Biochemist: The nanobody covers a patch of helix and neighboring loops, partly acidic and partly hydrophobic, on a barstar domain-containing protein from Streptomyces.

Target: MTGTTYVVRLDGREMGDTDAVFLQFYDRLKLPDYFGWNWNALFDCLRDLHWLPAEHYVLVIEAADEILPGDPAGQRLLFGTLVRAGRRWSRTRRSDGIDLSRLVIVMTCAAASVPDLRQHLRACWDAEGDG

Starting nanobody, numbered sequentially: QVQLQESGGGLVQAGGSLRLSCATSTHIRDILRVAWFRQAPGKEREFVAVLKVRMGTTDYANSVKNRFTISRDNAKNTVYLQMNSLKPEDTAVYYCAAVSRAGSAYSSGSYDNWGQGTQVTVSS

Co-folded model of the target and the binder:
């Protein structure tokens, strides 16, 4: 495997409301000035990333069980956006010929929260369906 | 780091209107949120309204919906709270608050910059 890898960390404890979520992505992924601060704009940026040239992108979202507390609709929008972006990148061929997605999203959480987070992500995956 | 100064409070009769101003020391576009809270004697500070600056959206406490409007004037670096159809229970000290990064938009504990407050008294 060759090429550069861009690793970025986001903190779910700092994602207490939707604008704070967008701020985390804006700061940590250096989103361009045309970012529109809405979910569709986030998707457009996540599927592009041309301003961060790399062969691979690893997005680590820590404390994912603490994202948007009390806001299940916002959680579905965020996770759906991440799923859509991940599916878009899974269709992209790497220059080294390896058939592995250039964007990988890693979520961490408390061990007790893993079953609930996993179920939530599966529901979002099923709801987004084929992209 | 951002300094906030409220103005526009005063005495008004029930059914009347007031407009509060919150002058900010920085450009509003550099602030994540500006919010209004209020505190009546013997009560906890409560959320009134929030402007999520970058998203361009607003939200309100149920007790003030359709009577209060939060807005901004970027050229003057000022956020406003227009208060209409005022009731005696709106009597409180009104505080402007701001944050550059935060947790919940509705909790006073999520704000790290506060003005000194302006008194609003609504007589019956």
């Amino acid at each position: 495997m060759t090429g550069t890898t861009y690793v970025v960390r986001l903190d779910g404890r700092e994602m207490g409301d939707t604008d704070a979520v967008f701020l985390q992505f804006y700061d940590r992924l250096k989103l361009p000035d045309y970012f529109g601060w809405n979910w569709n704009a986030l998707f457009d940026c996540l599927r592009d990333l041309h301003w961060l040239p790399a062969e691979h992108y690893v997005l680590v979202i820590e404390a994912a069980d603490e994202i948007l507390p009390g806001d299940p609709a916002g959680q579905r929008l965020l996770f759906g956006t991440l799923v859509r972006a991940g599916r878009r990148w899974s269709r992209t061929r790497r220059s080294d010929g390896i058939d592995l997605s250039r964007l990988v999203i890693v979520m961490t959480c408390a061990a007790a929260s893993v079953p609930d987070l996993r179920q939530h992500l599966r529901a979002c995956w099923d709801a987004e369906g084929d992209g | 780091q951002v300094q906030l100064q409220e103005s526009g409070g005063g005495l008004v009769q029930a059914g009347g209107s007031l407009r509060l101003s919150c002058a900010t020391s920085t450009h509003i576009r550099d602030i994540l949120r500006v919010a209004w809270f209020r505190q009546a004697p013997g009560k906890e500070r409560e959320f009134v309204a929030v402007l999520k600056v970058r998203m361009g959206t607003t939200d309100y406490a149920n007790s003030v919906k359709n009577r209060f409007t939060i807005s901004r004037d970027n050229a003057k670096n000022t956020v406003y709270l227009q208060m209409n159809s005022l009731k005696p229970e709106d009597t409180a000290v009104y505080y402007c608050a701001a944050v550059s990064r935060a947790g919940s938009a509705y909790s006073s504990g999520s704000y790290d910059n506060w003005g000194q407050g302006t008194q609003v008294t609504v007589s019956s």

What holds them together?

Structural biologist: Every structure and binding outcome here is computed, not measured. The binder's Lys52 and Arg33 form salt bridges with the target's Asp17 and Asp19, while its Leu32, Arg54 and Met55 lie against target Leu23, Trp37 and Phe22, respectively.

Biochemist: The first mutant edits the binder with p.Leu32Phe in CDR1, plus p.Lys52Tyr and p.Arg54His in CDR2. What happens?

Structural biologist: Leu32 and Lys52 both touch target Asp19, besides those partners. Predicted binding is sharply reduced, with no reliable pose. Tyrosine cannot replace lysine's salt bridge, which may contribute.

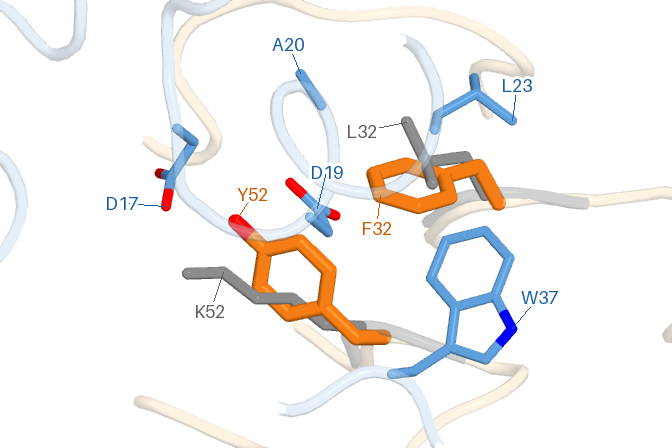
Binder edits p.Leu32Phe and p.Lys52Tyr near Asp17, Asp19 and Leu23, with old side chains gray, new ones orange and target residues blue. Throughout, dashed lines are the polar contacts of just the one model drawn; the text counts only contacts that most of the models share.

Biochemist: What about p.Leu32Arg, with p.Ser104His and p.Ala105Leu in CDR3?

Structural biologist: Leu32 meets target Leu23, Ser104 grazes target Gly16 and Asp17, and Ala105's backbone hydrogen-bonds to Asp17. The mutant underperforms badly in silico, and its placement is uncertain. Charge beside Leu23 or crowding near Asp17 could be responsible.

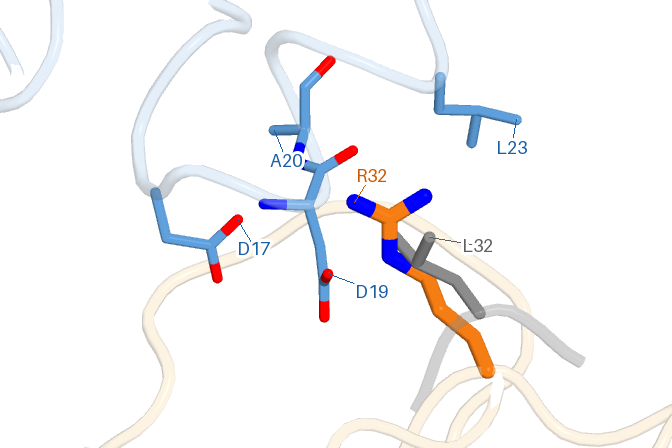
p.Leu32Arg beside target Asp19 and Leu23.

Biochemist: And p.Arg101Leu with p.Ser108Arg, both in CDR3?

Structural biologist: Neither original residue holds a steady target contact. Predicted binding is improved, making this the incumbent, the best design so far. The pose shifts: Leu101 and Leu32 reach target Trp37, and Arg108 rests against target Gly16. Arg33 gains a salt bridge to Asp17, while Lys52 and Ala105 lose their bonds to it. Extra hydrophobic contact and a positive charge near the acidic loop may both help.

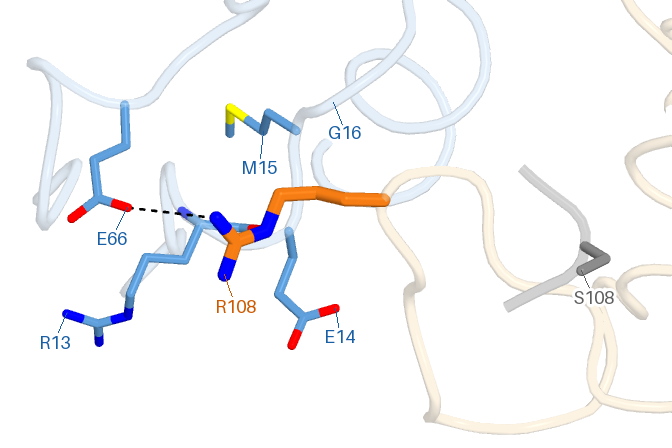
p.Ser108Arg near target Glu14, Met15 and Gly16.

Biochemist: On that incumbent, how do p.Arg54Phe, p.Tyr106His and p.Ser107Pro fare?

Structural biologist: Arg54 lies against target Trp37. In CDR3, Tyr106 touches target Glu14 and Leu23, and both its backbone and Ser107's hydrogen-bond to Glu14. Predicted binding drops steeply, leaving no dependable pose. Proline lacks an amide hydrogen and restricts the backbone, so it may disturb that pairing.

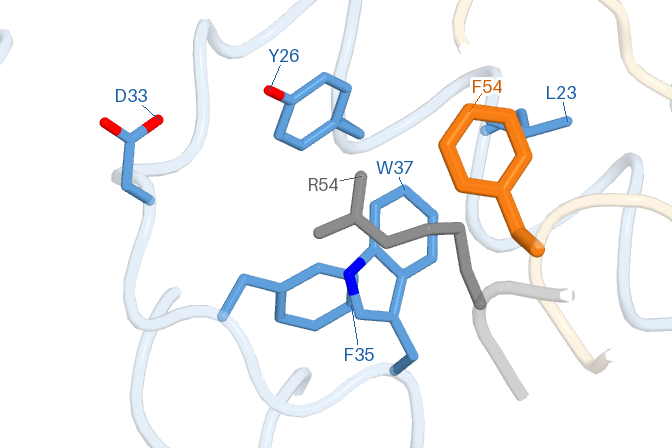
p.Arg54Phe near target Tyr26 and Trp37.

Biochemist: Next, p.Arg33Asn, p.Tyr106Gln and p.Arg108Glu?

Structural biologist: Arg33 bridges target Asp17 and Asp19, Tyr106 spans Glu14 and Leu23, and Arg108 meets Gly16. This mutant falls far behind in silico and has no trustworthy placement. Removing two positive charges and adding a negative one probably suits this acidic surface poorly.

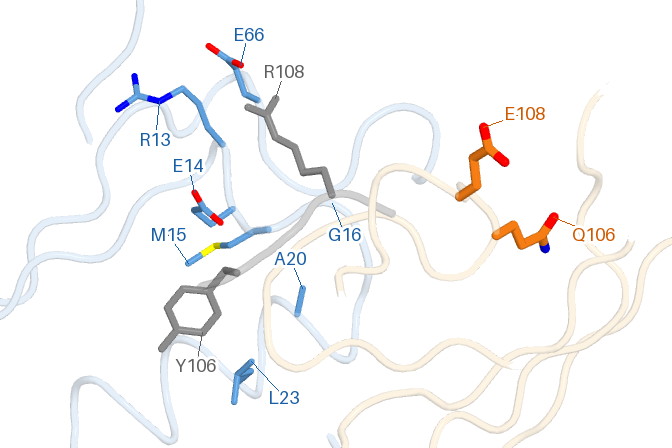
p.Tyr106Gln and p.Arg108Glu near target Glu14, Gly16 and Leu23.

Biochemist: What of p.Leu32Gly with p.Arg54Pro?

Structural biologist: Both original residues contact target Trp37, and Leu32 also covers Asp19 and Leu23. Predicted binding is greatly reduced, with the pose unresolved. Glycine offers no side chain for that patch, and proline may distort CDR2.

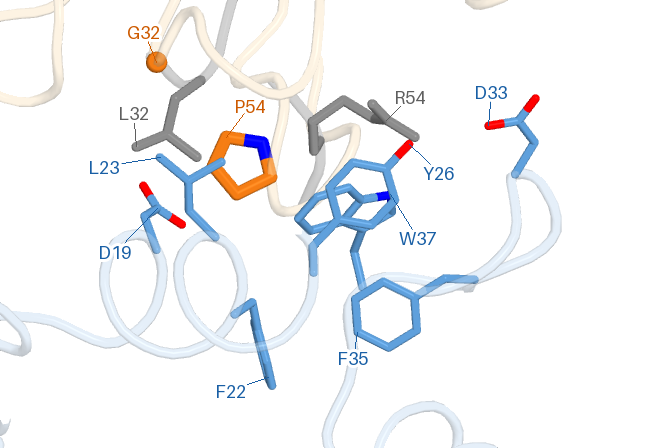
p.Arg54Pro and p.Leu32Gly near target Asp19, Leu23 and Trp37.

Biochemist: Suppose the edits are p.Leu32Gln, p.Arg33Gln and, in CDR3, p.Gly109Ser.

Structural biologist: Leu32 supplies hydrophobic contact, Arg33 pairs with both target aspartates, and Gly109 only brushes Asp17. The mutant heavily underperforms in silico, without a clear binding position. Glutamine plausibly replaces neither leucine's nonpolar surface nor arginine's charge.

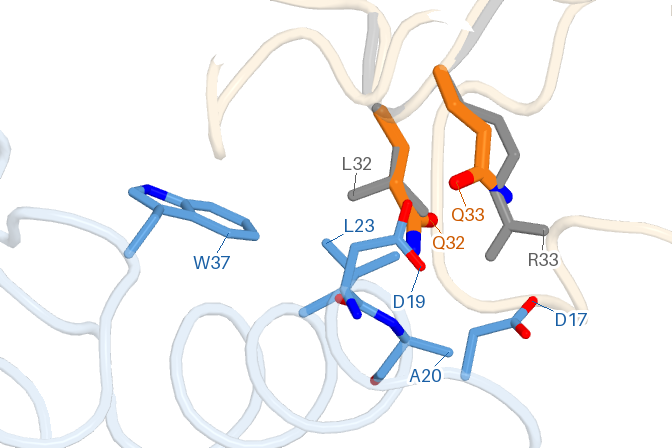
p.Leu32Gln and p.Arg33Gln near target Asp17, Asp19 and Leu23.

Biochemist: How about p.Arg33His, p.Met55Thr and p.Gly109Leu?

Structural biologist: Arg33 and Gly109 adjoin target Asp17, while Met55, in CDR2, lies across target Thr18, Asp19 and Phe22. Predicted binding is much reduced, and no convincing complex emerges. Histidine is mostly neutral, and threonine may be too short to reach Phe22.

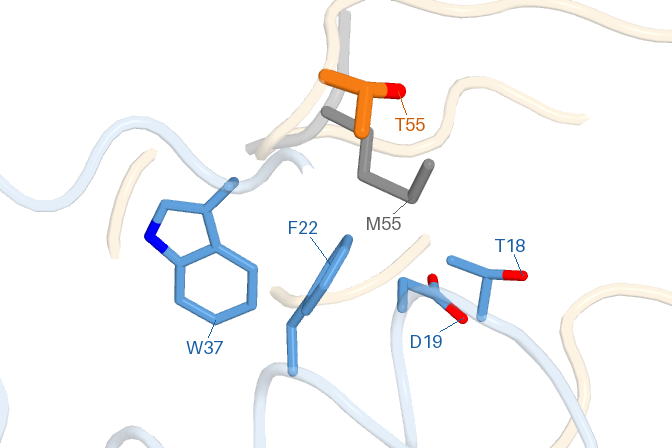
p.Met55Thr beside target Thr18, Asp19 and Phe22.

Biochemist: And p.Leu32Ile, p.Arg33Asn and p.Tyr106Met?

Structural biologist: Leu32 and Tyr106 share target Leu23, and Arg33 holds the aspartates. The incumbent far outperforms this mutant in silico, and the mutant's pose is doubtful. Isoleucine and methionine preserve hydrophobic character, so the lost charge is a suspect, though shape could matter too.

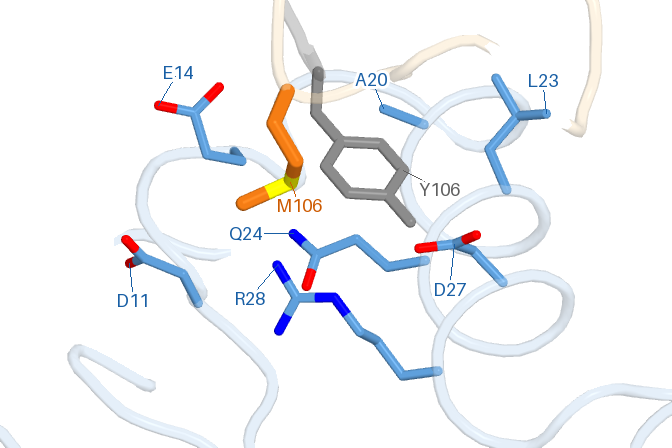
p.Tyr106Met near target Glu14, Ala20 and Leu23.

Biochemist: What comes of p.Leu32Arg, p.Arg33Glu and p.Arg54Phe?

Structural biologist: Leu32 and Arg54 touch target Trp37, and Arg33 pairs with Asp17 and Asp19. Predicted binding falls a long way, with no settled pose. Glutamate would likely repel those aspartates, and an arginine next door evidently doesn't compensate.

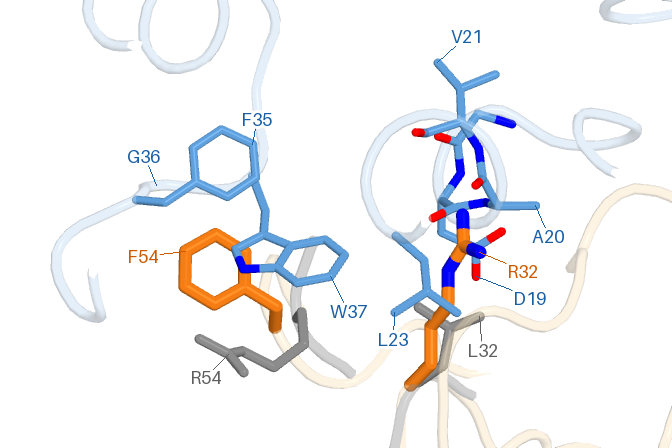
p.Arg54Phe and p.Leu32Arg near target Asp19, Leu23 and Trp37.

Biochemist: Then p.Gly56Asn in CDR2, with p.Ala102Ser and p.Ala105Ser in CDR3?

Structural biologist: None of these positions steadily touches the target in the incumbent. The mutant outperforms it in silico and takes its place. The new side chains make no steady contact either, but Lys52 and Arg108 now form salt bridges with target Asp17, while Arg33 withdraws from it. An indirect effect on loop shape is possible, but the contacts don't reveal which edit matters.

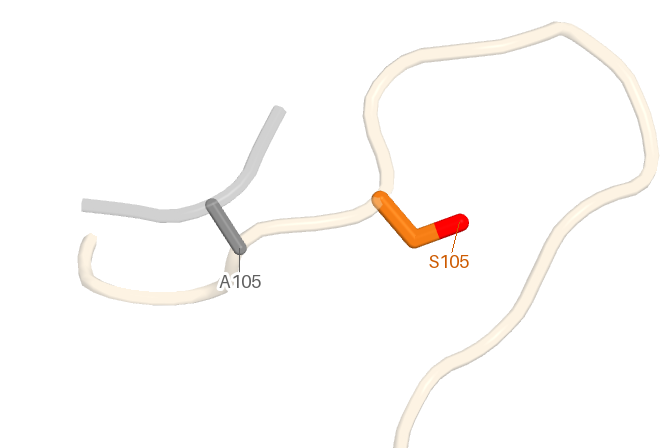
p.Ala105Ser, with no target residue close enough to be drawn.

Biochemist: From there, p.Leu32His, p.Lys52Arg and p.Arg54Ala?

Structural biologist: Lys52 bridges to target Asp17, and Leu32 and Arg54 flank Trp37. Predicted binding is severely reduced, and the pose becomes unreliable. Position 52 keeps its charge, so its bulkier tip or poorer coverage of Trp37 may be the cause.

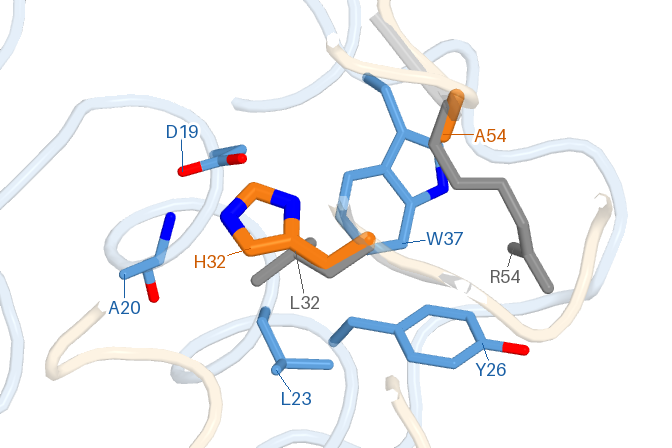
p.Arg54Ala and p.Leu32His near target Leu23, Tyr26 and Trp37.

Biochemist: What about p.Leu32Phe, p.Leu101Arg and p.Arg108Ser?

Structural biologist: Leu32 covers target Asp19, Leu23 and Trp37, Leu101 now touches Leu23, and Arg108 pairs with Asp17. The mutant underperforms in silico. Phe32 keeps leucine's partners, Arg101 forms a salt bridge with target Asp27, and Ser102 and Ser105 gain hydrogen bonds. However, positions 52 and 108 both lose their bridges to Asp17, and Tyr106 leaves target Glu14 and Ala20. The gains apparently don't cover the losses.

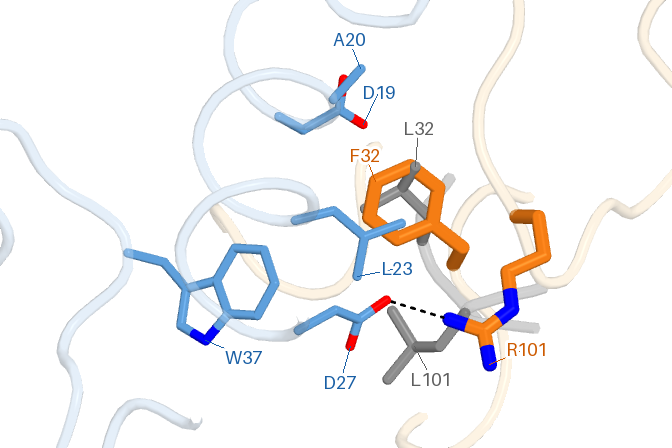
p.Leu32Phe and p.Leu101Arg near target Leu23, Asp27 and Trp37.

Biochemist: And p.Arg54Pro with p.Tyr106Lys?

Structural biologist: Arg54 leans on target Trp37, and Tyr106 on Glu14, Ala20 and Leu23. Predicted binding is far weaker, with no credible pose. Added positive charge isn't sufficient here, perhaps because lysine lacks tyrosine's broad ring or proline strains CDR2.

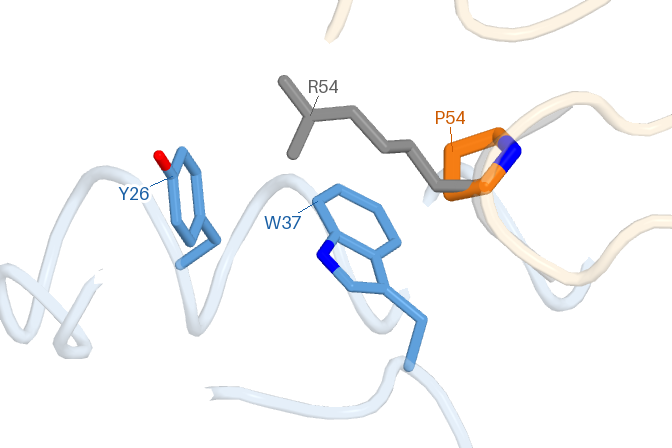
p.Arg54Pro near target Tyr26 and Trp37.

Biochemist: How do p.Ser105Ala and p.Arg108Ser compare with the incumbent?

Structural biologist: Ser105 has no steady partner, while Arg108 bridges to target Asp17. The mutant underperforms by a wide margin in silico. The pose shifts, Ser108 makes no steady contact, and Tyr106 again leaves Glu14 and Ala20. New hydrogen bonds, from Ala105's backbone to Asp17 and from Ser102 to Glu14, don't compensate. Both mutants with p.Arg108Ser lose ground, suggesting that arginine helps position CDR3.

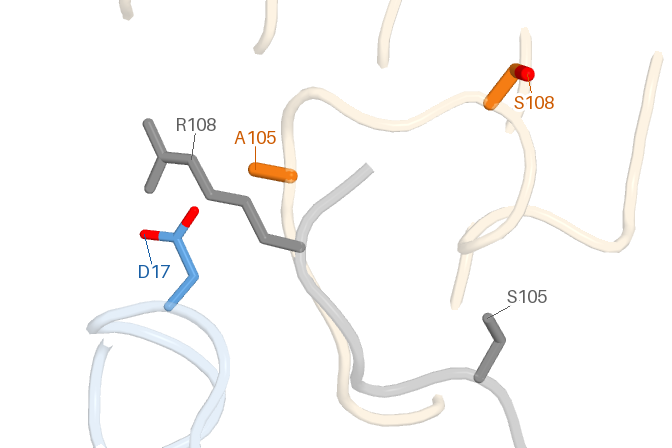
p.Arg108Ser and p.Ser105Ala near target Asp17.

Biochemist: And p.Arg33Lys with p.Arg54Phe?

Structural biologist: Arg33 pairs with target Asp19, and Arg54 contacts Trp37. Predicted binding is strongly reduced, and the placement is unclear. Lysine may lack the geometry of arginine's forked tip, or phenylalanine may fit poorly despite having an aromatic neighbor.

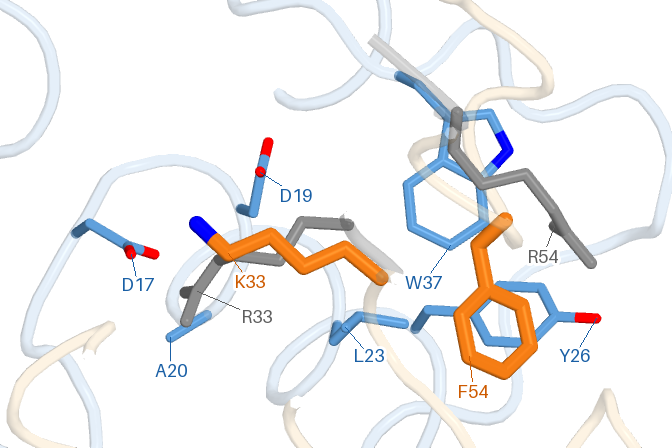
p.Arg54Phe and p.Arg33Lys near target Asp17, Asp19 and Trp37.

Biochemist: Which design is best overall?

Structural biologist: The incumbent carrying p.Gly56Asn, p.Arg101Leu, p.Ala102Ser, p.Ala105Ser and p.Ser108Arg. It far outperforms the start in silico, with a confidently modeled interface.

Final nanobody: QVQLQESGGGLVQAGGSLRLSCATSTHIRDILRVAWFRQAPGKEREFVAVLKVRMNTTDYANSVKNRFTISRDNAKNTVYLQMNSLKPEDTAVYYCAAVSLSGSSYSRGSYDNWGQGTQVTVSS

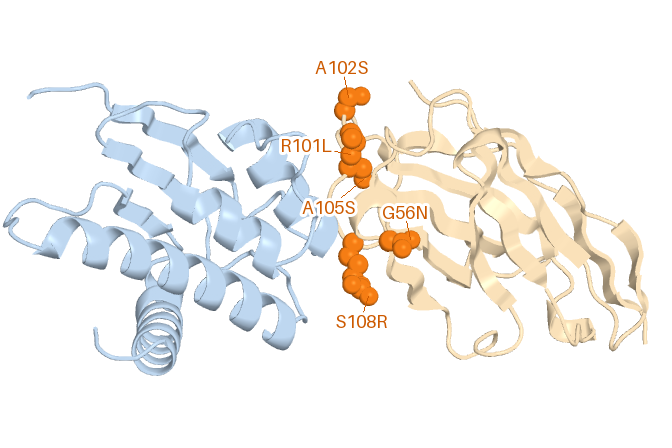
The final complex, with the target pale blue, the binder pale orange and side chains that differ from the start as orange spheres.

Biochemist: So what does this target want from a binder?

Structural biologist: The predictions favor positive charges facing its aspartates: Arg33 for Asp19, and Lys52 and Arg108 for Asp17. Beside them, they favor hydrophobic cover, with Leu32, Leu101 and Tyr106 around target Leu23, Met55 over Phe22, and Leu32, Met55 and the long side chain of Arg54 against Trp37.

They disfavor neutralizing or reversing those charges, shrinking or polarizing the hydrophobic side chains, and putting proline in the contact loops. Every mutant that replaces Arg54 fares much worse in silico. Since the edits always come in groups, though, each position's preference remains an inference.